# A nanobody at the helices and strands of BolA-like protein 3

The starting design was a 113-residue nanobody set against BolA-like protein 3 from Actiniaria, the sea anemones. Every structure and every change in binding described here was computed, not measured in the lab.

Target sequence: MLRALLSRRLCQVTYSLQTHGSIRCLTKTDVETDAEKKLAETLASKIDATVIRVRDISGGCGAMYEISVESEIFRGKRKVQQHRIVNEALSEEVKAMHGLRIHTEVPS

Starting nanobody: QVQLQESGGGLVQAGGSLRLSCAASGNIDSDDWMGWYRQAPGKEREFVAAIQEFLPTNYADSVKGRFTISRDNAKNTVYLQMNSLKPEDTAVYYCASDFGRYWGQGTQVTVSS

A model of the two together, with the target as the first chain:
């Protein structure tokens, strides 16, 4: 238990149904399925993020995802650069996807 | 609002080629997802191909090596080059954008033996 807490990058799972409002839960991941969880864990291992949210938007088929990442590393970067960081963190996984919607934010 | 218009469908003999076009109008962002789907009579609509700026192009296994998706951003048009056509490719082909939020009316492709 304590070792798991110490090894985390401050990313935690958040079970939120908010669709359009700001997620103010710092260090949380928001996932529902094992596939979503695995993607979120991969992102968390490569990006120092305060929020990670992963949703299958293909009706559960695992073909399309919407991903939101909040991280200080995006500060001062253009959106294209921010999205490229996310894409590159998932470089193997995106090969099997039919689509990936990316949202990036800088913490307040 | 995005409007999608497919064209280029028709009748072709097996082994032939067709190029489908999908012209998009309205609010078209540079990182938009666009895809092709098809639906044969009595079957569910199935994925064919997708193009998105940050991803490699992706194809259904049944069309890999025969179909190529491409985009001309200057014309806001996505193409599906279909080579080595088979009777099994007979379907209505639909263009989609914004991860399936917007759809065209479809264009019929018929491949005869």

Numbering runs sequentially along each chain, with no antibody scheme. The nanobody's CDR2 loop met the target's helices: F54 rested on the target's V80 and made a backbone hydrogen bond to its N87, while L55 lay against its V94 and L100. On either side, the nanobody's Q52 and N58 formed hydrogen bonds to the target's backbone.

In CDR3, F99 lay across the target's strands and D98 formed a salt bridge with the target's R101. W33 of CDR1 leaned on the target's M64 and hydrogen-bonded to the backbone of its H98, a residue also touched by the nanobody's framework F47.

A script chose the substitutions, all in the nanobody. Each mutant was built on the best design so far and compared with it.

## The edge of CDR3 and the CDR2 loop

The first mutant combined G to N at position 100 with R to E at position 101. Neither original residue had a steady contact with the target. Predicted affinity stayed about level, and the starting design was kept. The new asparagine reached the target's M64, while the glutamate found no lasting partner. Gaining a contact did not in itself bring an improvement.

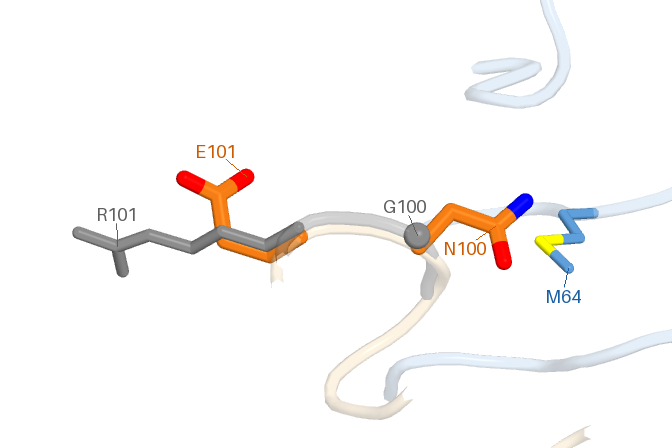
G to N at position 100 and R to E at position 101 beside the target's M64, with old side chains in gray, new ones in orange and target residues in blue. The close-ups each come from a single predicted structure, whose polar contacts are dashed; a bond that most other predictions lack is treated as absent in the text.

Q to I at position 52 replaced the glutamine that hydrogen-bonded to the backbone of the target's L100. Predicted affinity fell steeply, and the complex could no longer be modelled with confidence. An isoleucine side chain cannot form hydrogen bonds, so it probably left a polar group on the target's strand without a partner.

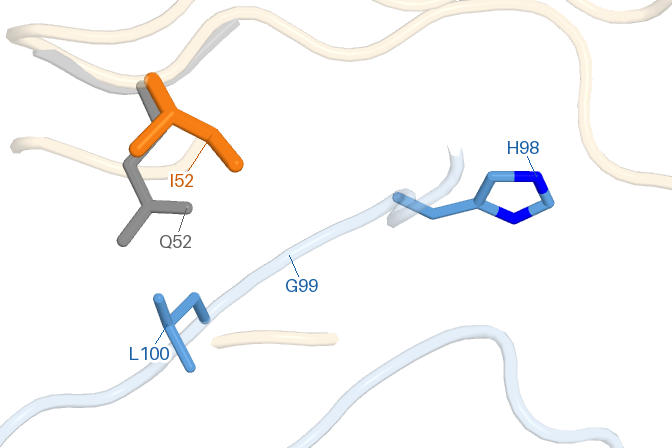
Q to I at position 52, laid onto the earlier pose, with the target's H98, G99 and L100.

Next came F to I at position 54 together with L to P at position 55. The phenylalanine had touched the target's V80 and N87, and the leucine its V94 and L100. The pair was expected to enhance affinity, and this mutant became the best design so far. I54 nestled along the target's helix, against V80, H83, R84 and N87, while P55 kept the contact with the target's L100. An aliphatic side chain may fit that helix better than a flat ring, and proline may stiffen the loop, but neither substitution was tested alone.

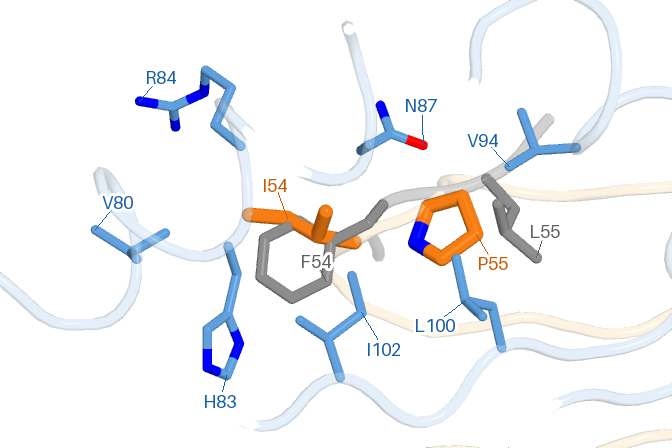
F to I at position 54 and L to P at position 55, with the target's V80, H83, R84, N87, V94 and L100.

On this new background, Q to R at position 52 again exchanged the partner of the target's L100 backbone. Predicted affinity fell. The arginine hydrogen-bonded to the target's N87 instead, and neighboring contacts rearranged. The nanobody's P55, P56 and N58 gained contacts with the target's N87, V94 and H98 respectively, while I54 and P55 left the target's V80 and L100. A bond to the helix apparently could not stand in for the bond to the strand.

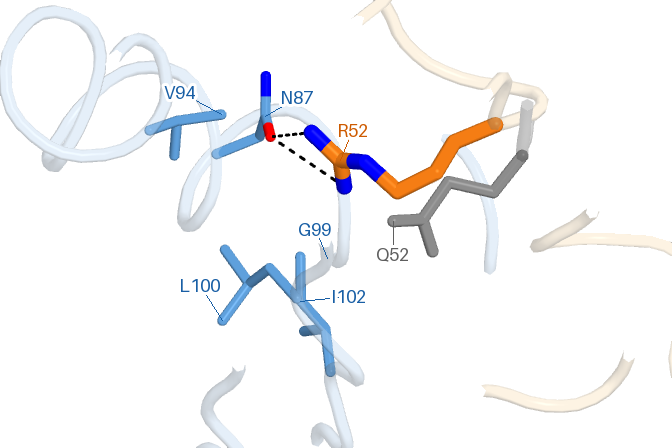
Q to R at position 52, with the target's N87, V94, G99 and L100.

## The target's strands and the surfaces beside them

Another mutant paired D to Y at position 31, in CDR1, with F to M at position 99. In the best design so far, D31 formed a salt bridge with the target's R101, and F99 covered the target's I57, M64, G99, L100 and R101. Predicted affinity dropped sharply. Methionine touched the same residues as phenylalanine and the tyrosine reached the target's V80, but the nanobody shifted, and CDR2 lost its contacts with the target's V80 and L100. The lost charge, the lost ring or both could have been responsible.

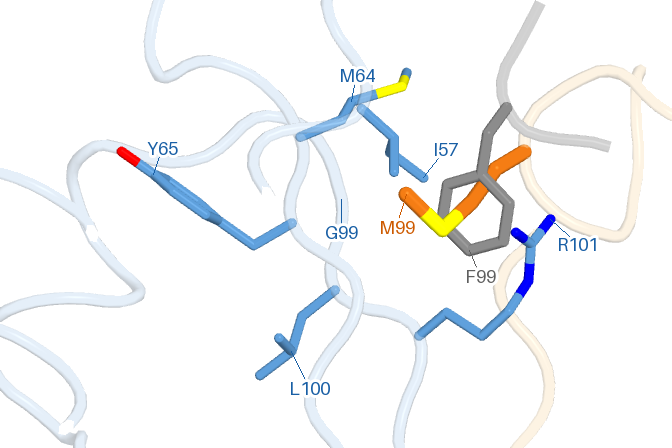
F to M at position 99, with the target's I57, M64, G99, L100 and R101.

N to D at position 58 altered the side chain that hydrogen-bonded to the backbone of the target's K95 and M97. This was expected to reduce affinity greatly, and no reliable pose emerged. Aspartate is nearly the same shape as asparagine, but it has a negative charge in place of the amide's hydrogen bond donor. If it faced backbone carbonyl oxygens, attraction would have turned into repulsion.

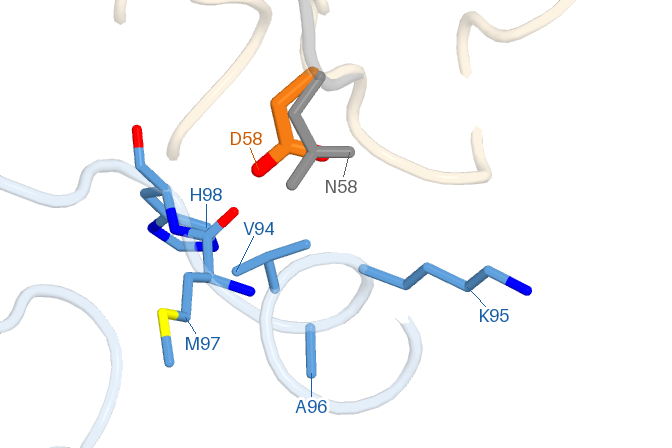
N to D at position 58, laid onto the earlier pose, with the target's V94, K95, M97 and H98.

With D to R at position 98, the residue in question was CDR3's salt bridge partner for the target's R101. Predicted affinity fell. The new arginine sat close to the target's arginine, putting like charges where opposite ones had been.

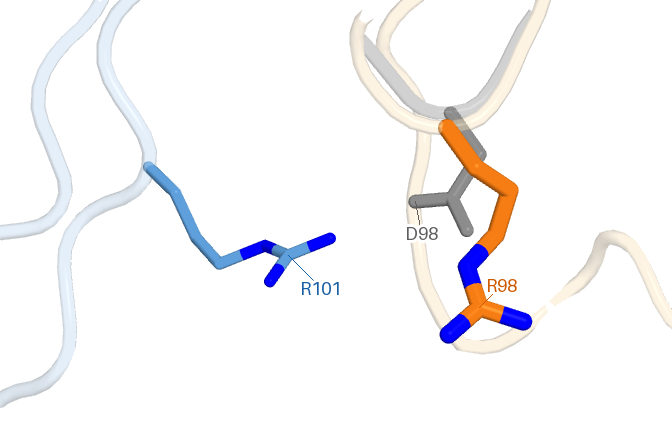
D to R at position 98, with the target's R101.

D to K at position 98 replaced the same bridging aspartate, and it too was expected to reduce affinity. The lysine made no stable contact with the target. Since both basic residues fared worse, and only arginine was seen near the target's charge, the lost salt bridge was the simplest shared explanation.

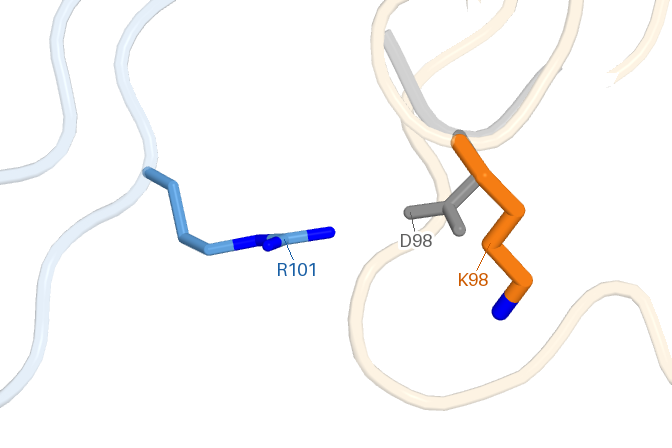
D to K at position 98, with the target's R101.

D to W at position 31 was then combined with I to H at position 54. The aspartate had paired with the target's R101, and the isoleucine had lain along the helix from the target's V80 to N87. A large fall in predicted affinity followed. The tryptophan found no steady partner, and the histidine only grazed the target's R84, N87 and L100. A salt bridge and a snug nonpolar contact disappeared together, so their costs could not be separated.

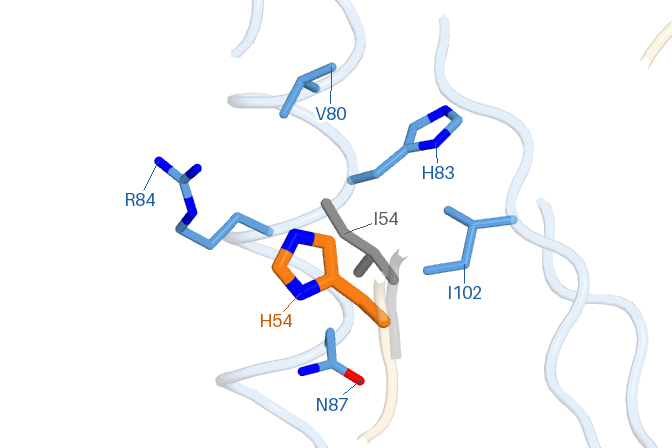
I to H at position 54, with the target's V80, H83, R84 and N87.

In CDR3, D to E at position 98 and F to I at position 99 changed both the salt bridge to the target's R101 and the ring lying over the strands. Predicted affinity plunged, leaving no trustworthy pose. The substitutions preserved negative charge and hydrophobicity respectively, which suggested that reach or shape also mattered in at least one of these positions.

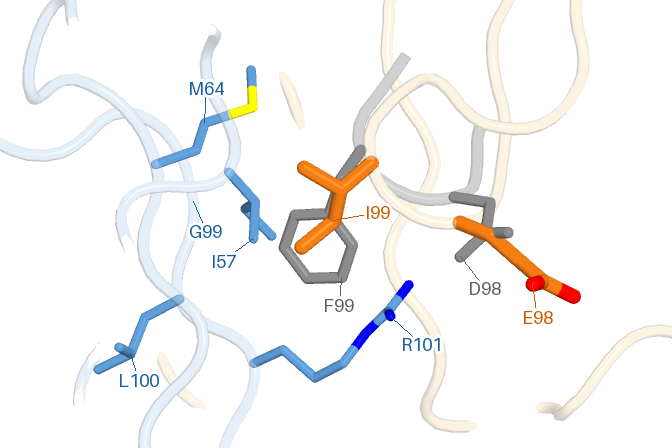
D to E at position 98 and F to I at position 99, with the target's I57, M64, G99, L100 and R101.

D to E at position 31 came with Q to G at position 52, replacing residues that had engaged the target's R101 and the backbone of its L100. The combination was expected to reduce affinity severely. Neither new residue held a steady contact. The nanobody's E53 gained a hydrogen bond to the target's H83, while I54 traded the target's V80 and R84 for packing and a backbone hydrogen bond at L100, which P55 no longer touched. The new contacts apparently did not repay those lost.

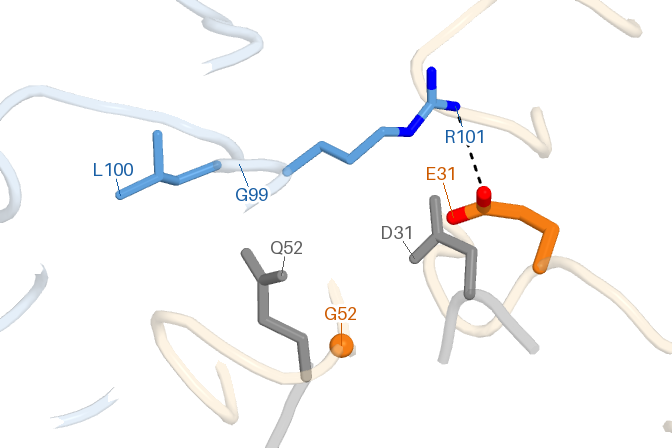
D to E at position 31 and Q to G at position 52, with the target's G99, L100 and R101.

F to S at position 99, made alone, removed the ring that spanned the target's surface from I57 and M64 to R101. Predicted affinity fell a long way, and the nanobody had no dependable placement. Small, polar serine probably could not cover this broad patch, where the target's G99, lacking a side chain, leaves room for a ring to lie close.

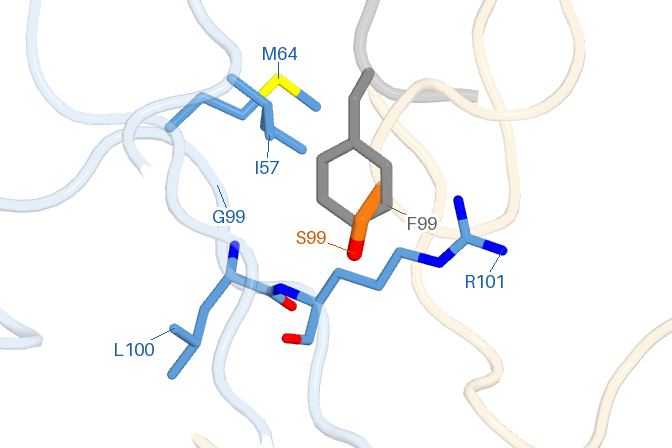
F to S at position 99, with the target's I57, M64, G99, L100 and R101.

## CDR2 against the helices

P to Y at position 55 replaced the proline resting on the target's L100. The substitution was expected to reduce affinity substantially. Tyrosine touched more of the target, reaching N87 and V94 as well as L100, but the pose moved and the nanobody's I54 came away from the target's N87. The large ring may have crowded the site, or the loop may have needed proline's rigidity.

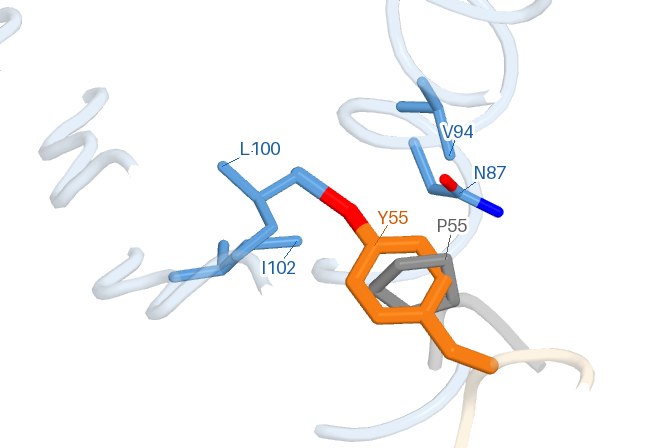
P to Y at position 55, with the target's N87, V94 and L100.

The next mutant joined I to T at position 54 with P to Y at position 55, where the old residues had touched the target's helix and its L100. Predicted affinity again fell heavily. Tyrosine made the same contacts as before, while threonine touched the target's V80 and formed a backbone hydrogen bond to its N87, without packing against H83 or R84. Tyrosine alone had already been costly, so this showed only that threonine did not rescue it.

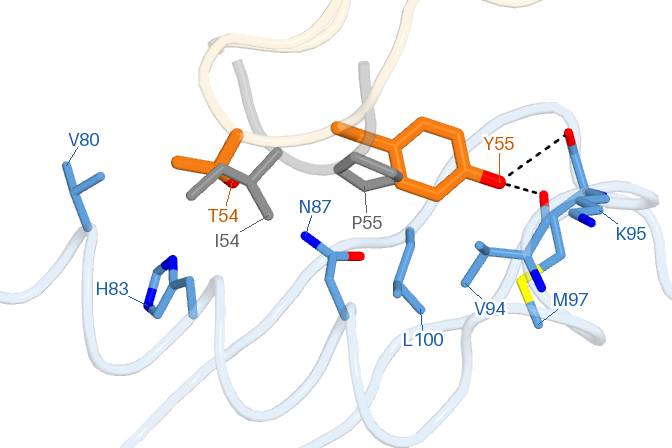
I to T at position 54 and P to Y at position 55, with the target's V80, H83, N87, V94 and L100.

I to L at position 54 swapped the residue lying on the target's V80, H83, R84 and N87 for its isomer. Predicted affinity rose, making this the best design so far. Leucine kept the target's H83, R84 and N87 but gave up V80. The nanobody's P55 left the target's L100 and made a backbone hydrogen bond to its N87, P56 settled on the target's V94, and N58 came against its H98.

Leucine branches one carbon farther from the backbone than isoleucine, which may have let the loop sit more comfortably. The same neighboring contacts had appeared with arginine at position 52, however, so they could not explain the gain by themselves. Here they came with the nanobody's Q52 still bonded to the strand.

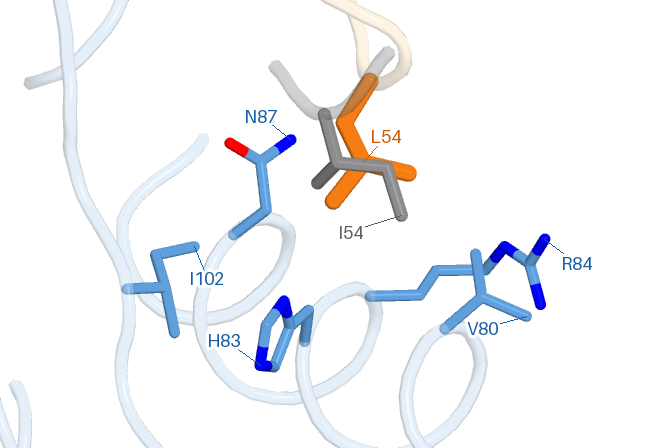
I to L at position 54, with the target's V80, H83, R84 and N87.

## The strand surface and the flanks of CDR2

With leucine carried forward, F to E at position 99 exchanged the ring over the target's I57, M64 and G99 to R101 for an acid. Predicted affinity fell sharply, and no convincing pose was found. The target's R101 offered an opposite charge nearby, but glutamate, like serine, presumably could not replace a broad nonpolar face.

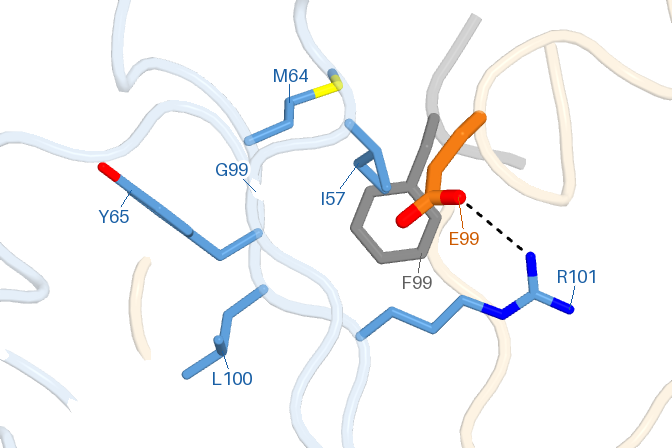
F to E at position 99, with the target's I57, M64, G99, L100 and R101.

L to G at position 54 was paired with N to G at position 58. The leucine had lain on the target's H83, R84 and N87. The asparagine by now hydrogen-bonded to the backbone of the target's V94 and M97 and touched its H98. The mutant was expected to reduce affinity greatly, and its placement was uncertain. Two glycines would remove both packing and hydrogen bonds and probably loosen the loop, though the share of each was unknown.

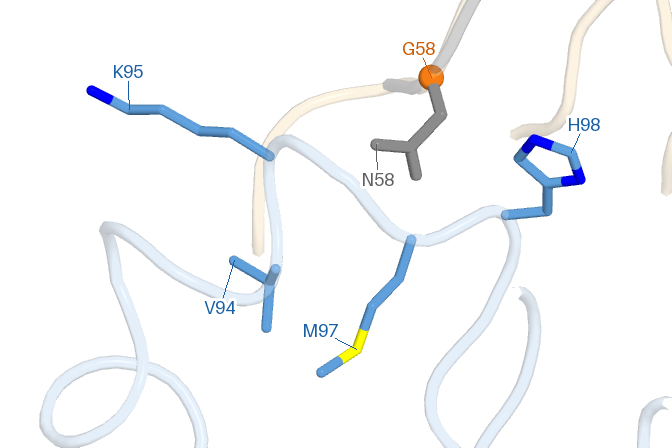
N to G at position 58, laid onto the earlier pose, with the target's V94, K95, M97 and H98.

N to L at position 58 changed only that asparagine, with its bonds to the target's backbone and its contact with H98. Predicted affinity dropped steeply, again without a credible pose. Leucine is similar in size but cannot hydrogen-bond through its side chain. Together with the aspartate result, this pointed to a need for the neutral amide.

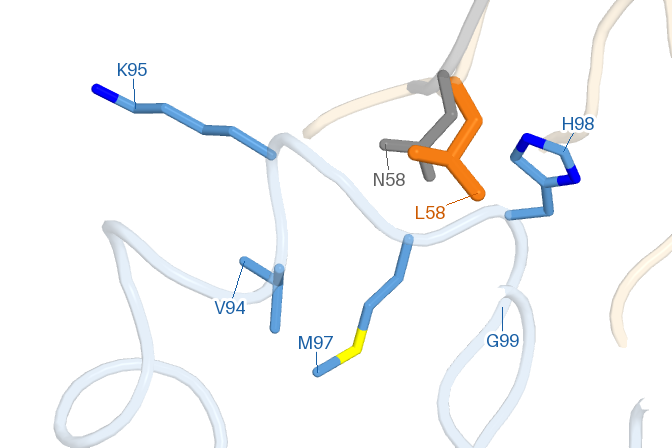
N to L at position 58, laid onto the earlier pose, with the target's V94, K95, M97 and H98.

Q to G at position 52 and P to I at position 55 replaced residues that hydrogen-bonded to the target's L100 and N87 respectively. The fall in predicted affinity was large, and the complex could not be placed reliably. Losing glutamine fitted the earlier results at position 52, so isoleucine's own effect remained unclear.

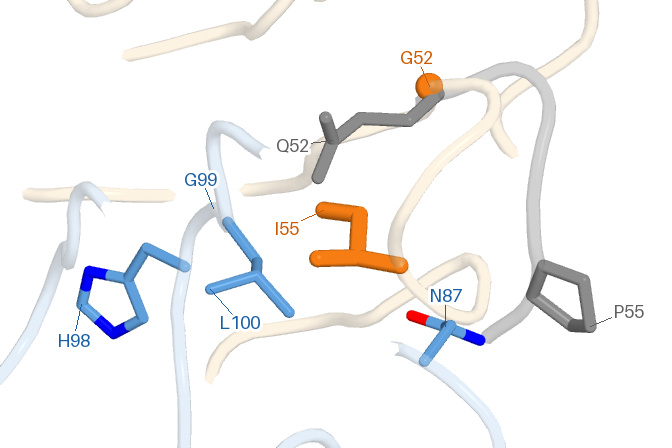
Q to G at position 52 and P to I at position 55, laid onto the earlier pose, with the target's N87, H98, G99 and L100.

## The whole interface

The best design overall differed from the start by F to L at position 54 and L to P at position 55. Its predicted affinity was far higher than the starting design's, and its interface was modelled with confidence.

Final nanobody: QVQLQESGGGLVQAGGSLRLSCAASGNIDSDDWMGWYRQAPGKEREFVAAIQELPPTNYADSVKGRFTISRDNAKNTVYLQMNSLKPEDTAVYYCASDFGRYWGQGTQVTVSS

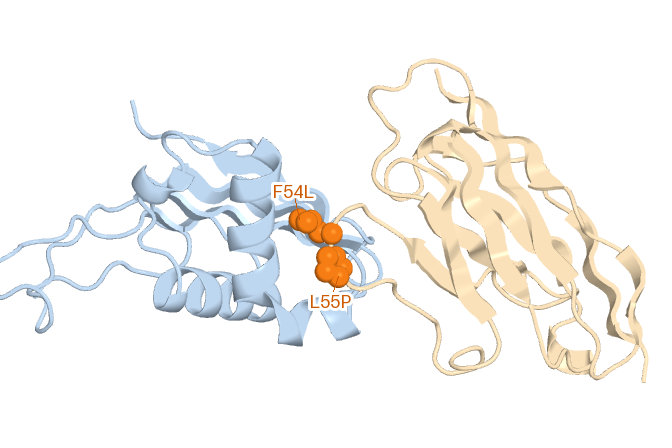
The final complex, with the target in pale blue, the nanobody in pale orange and the side chains that differ from the start as orange spheres.

Against the target's H83, R84 and N87, the predictions favored an aliphatic side chain at nanobody position 54, with leucine ahead of isoleucine. They favored compact proline over bulky tyrosine at position 55. On either side, they favored the neutral amides Q52 and N58, bonded to the target's backbone at L100 and at V94 and M97.

Over the target's strands, the predictions favored phenylalanine at nanobody position 99 and aspartate at position 98, paired with the target's R101. The nanobody's W33, F47 and P56 also carried contacts but were never varied. Its D31 was changed only alongside other residues, so the case for keeping it was weaker.

The predictions argued against replacing either amide, putting a positive charge at position 98, or placing a small polar or acidic residue at position 99. They also gave little reason to chase extra contacts at the expense of the backbone hydrogen bonds and the close fit already in place.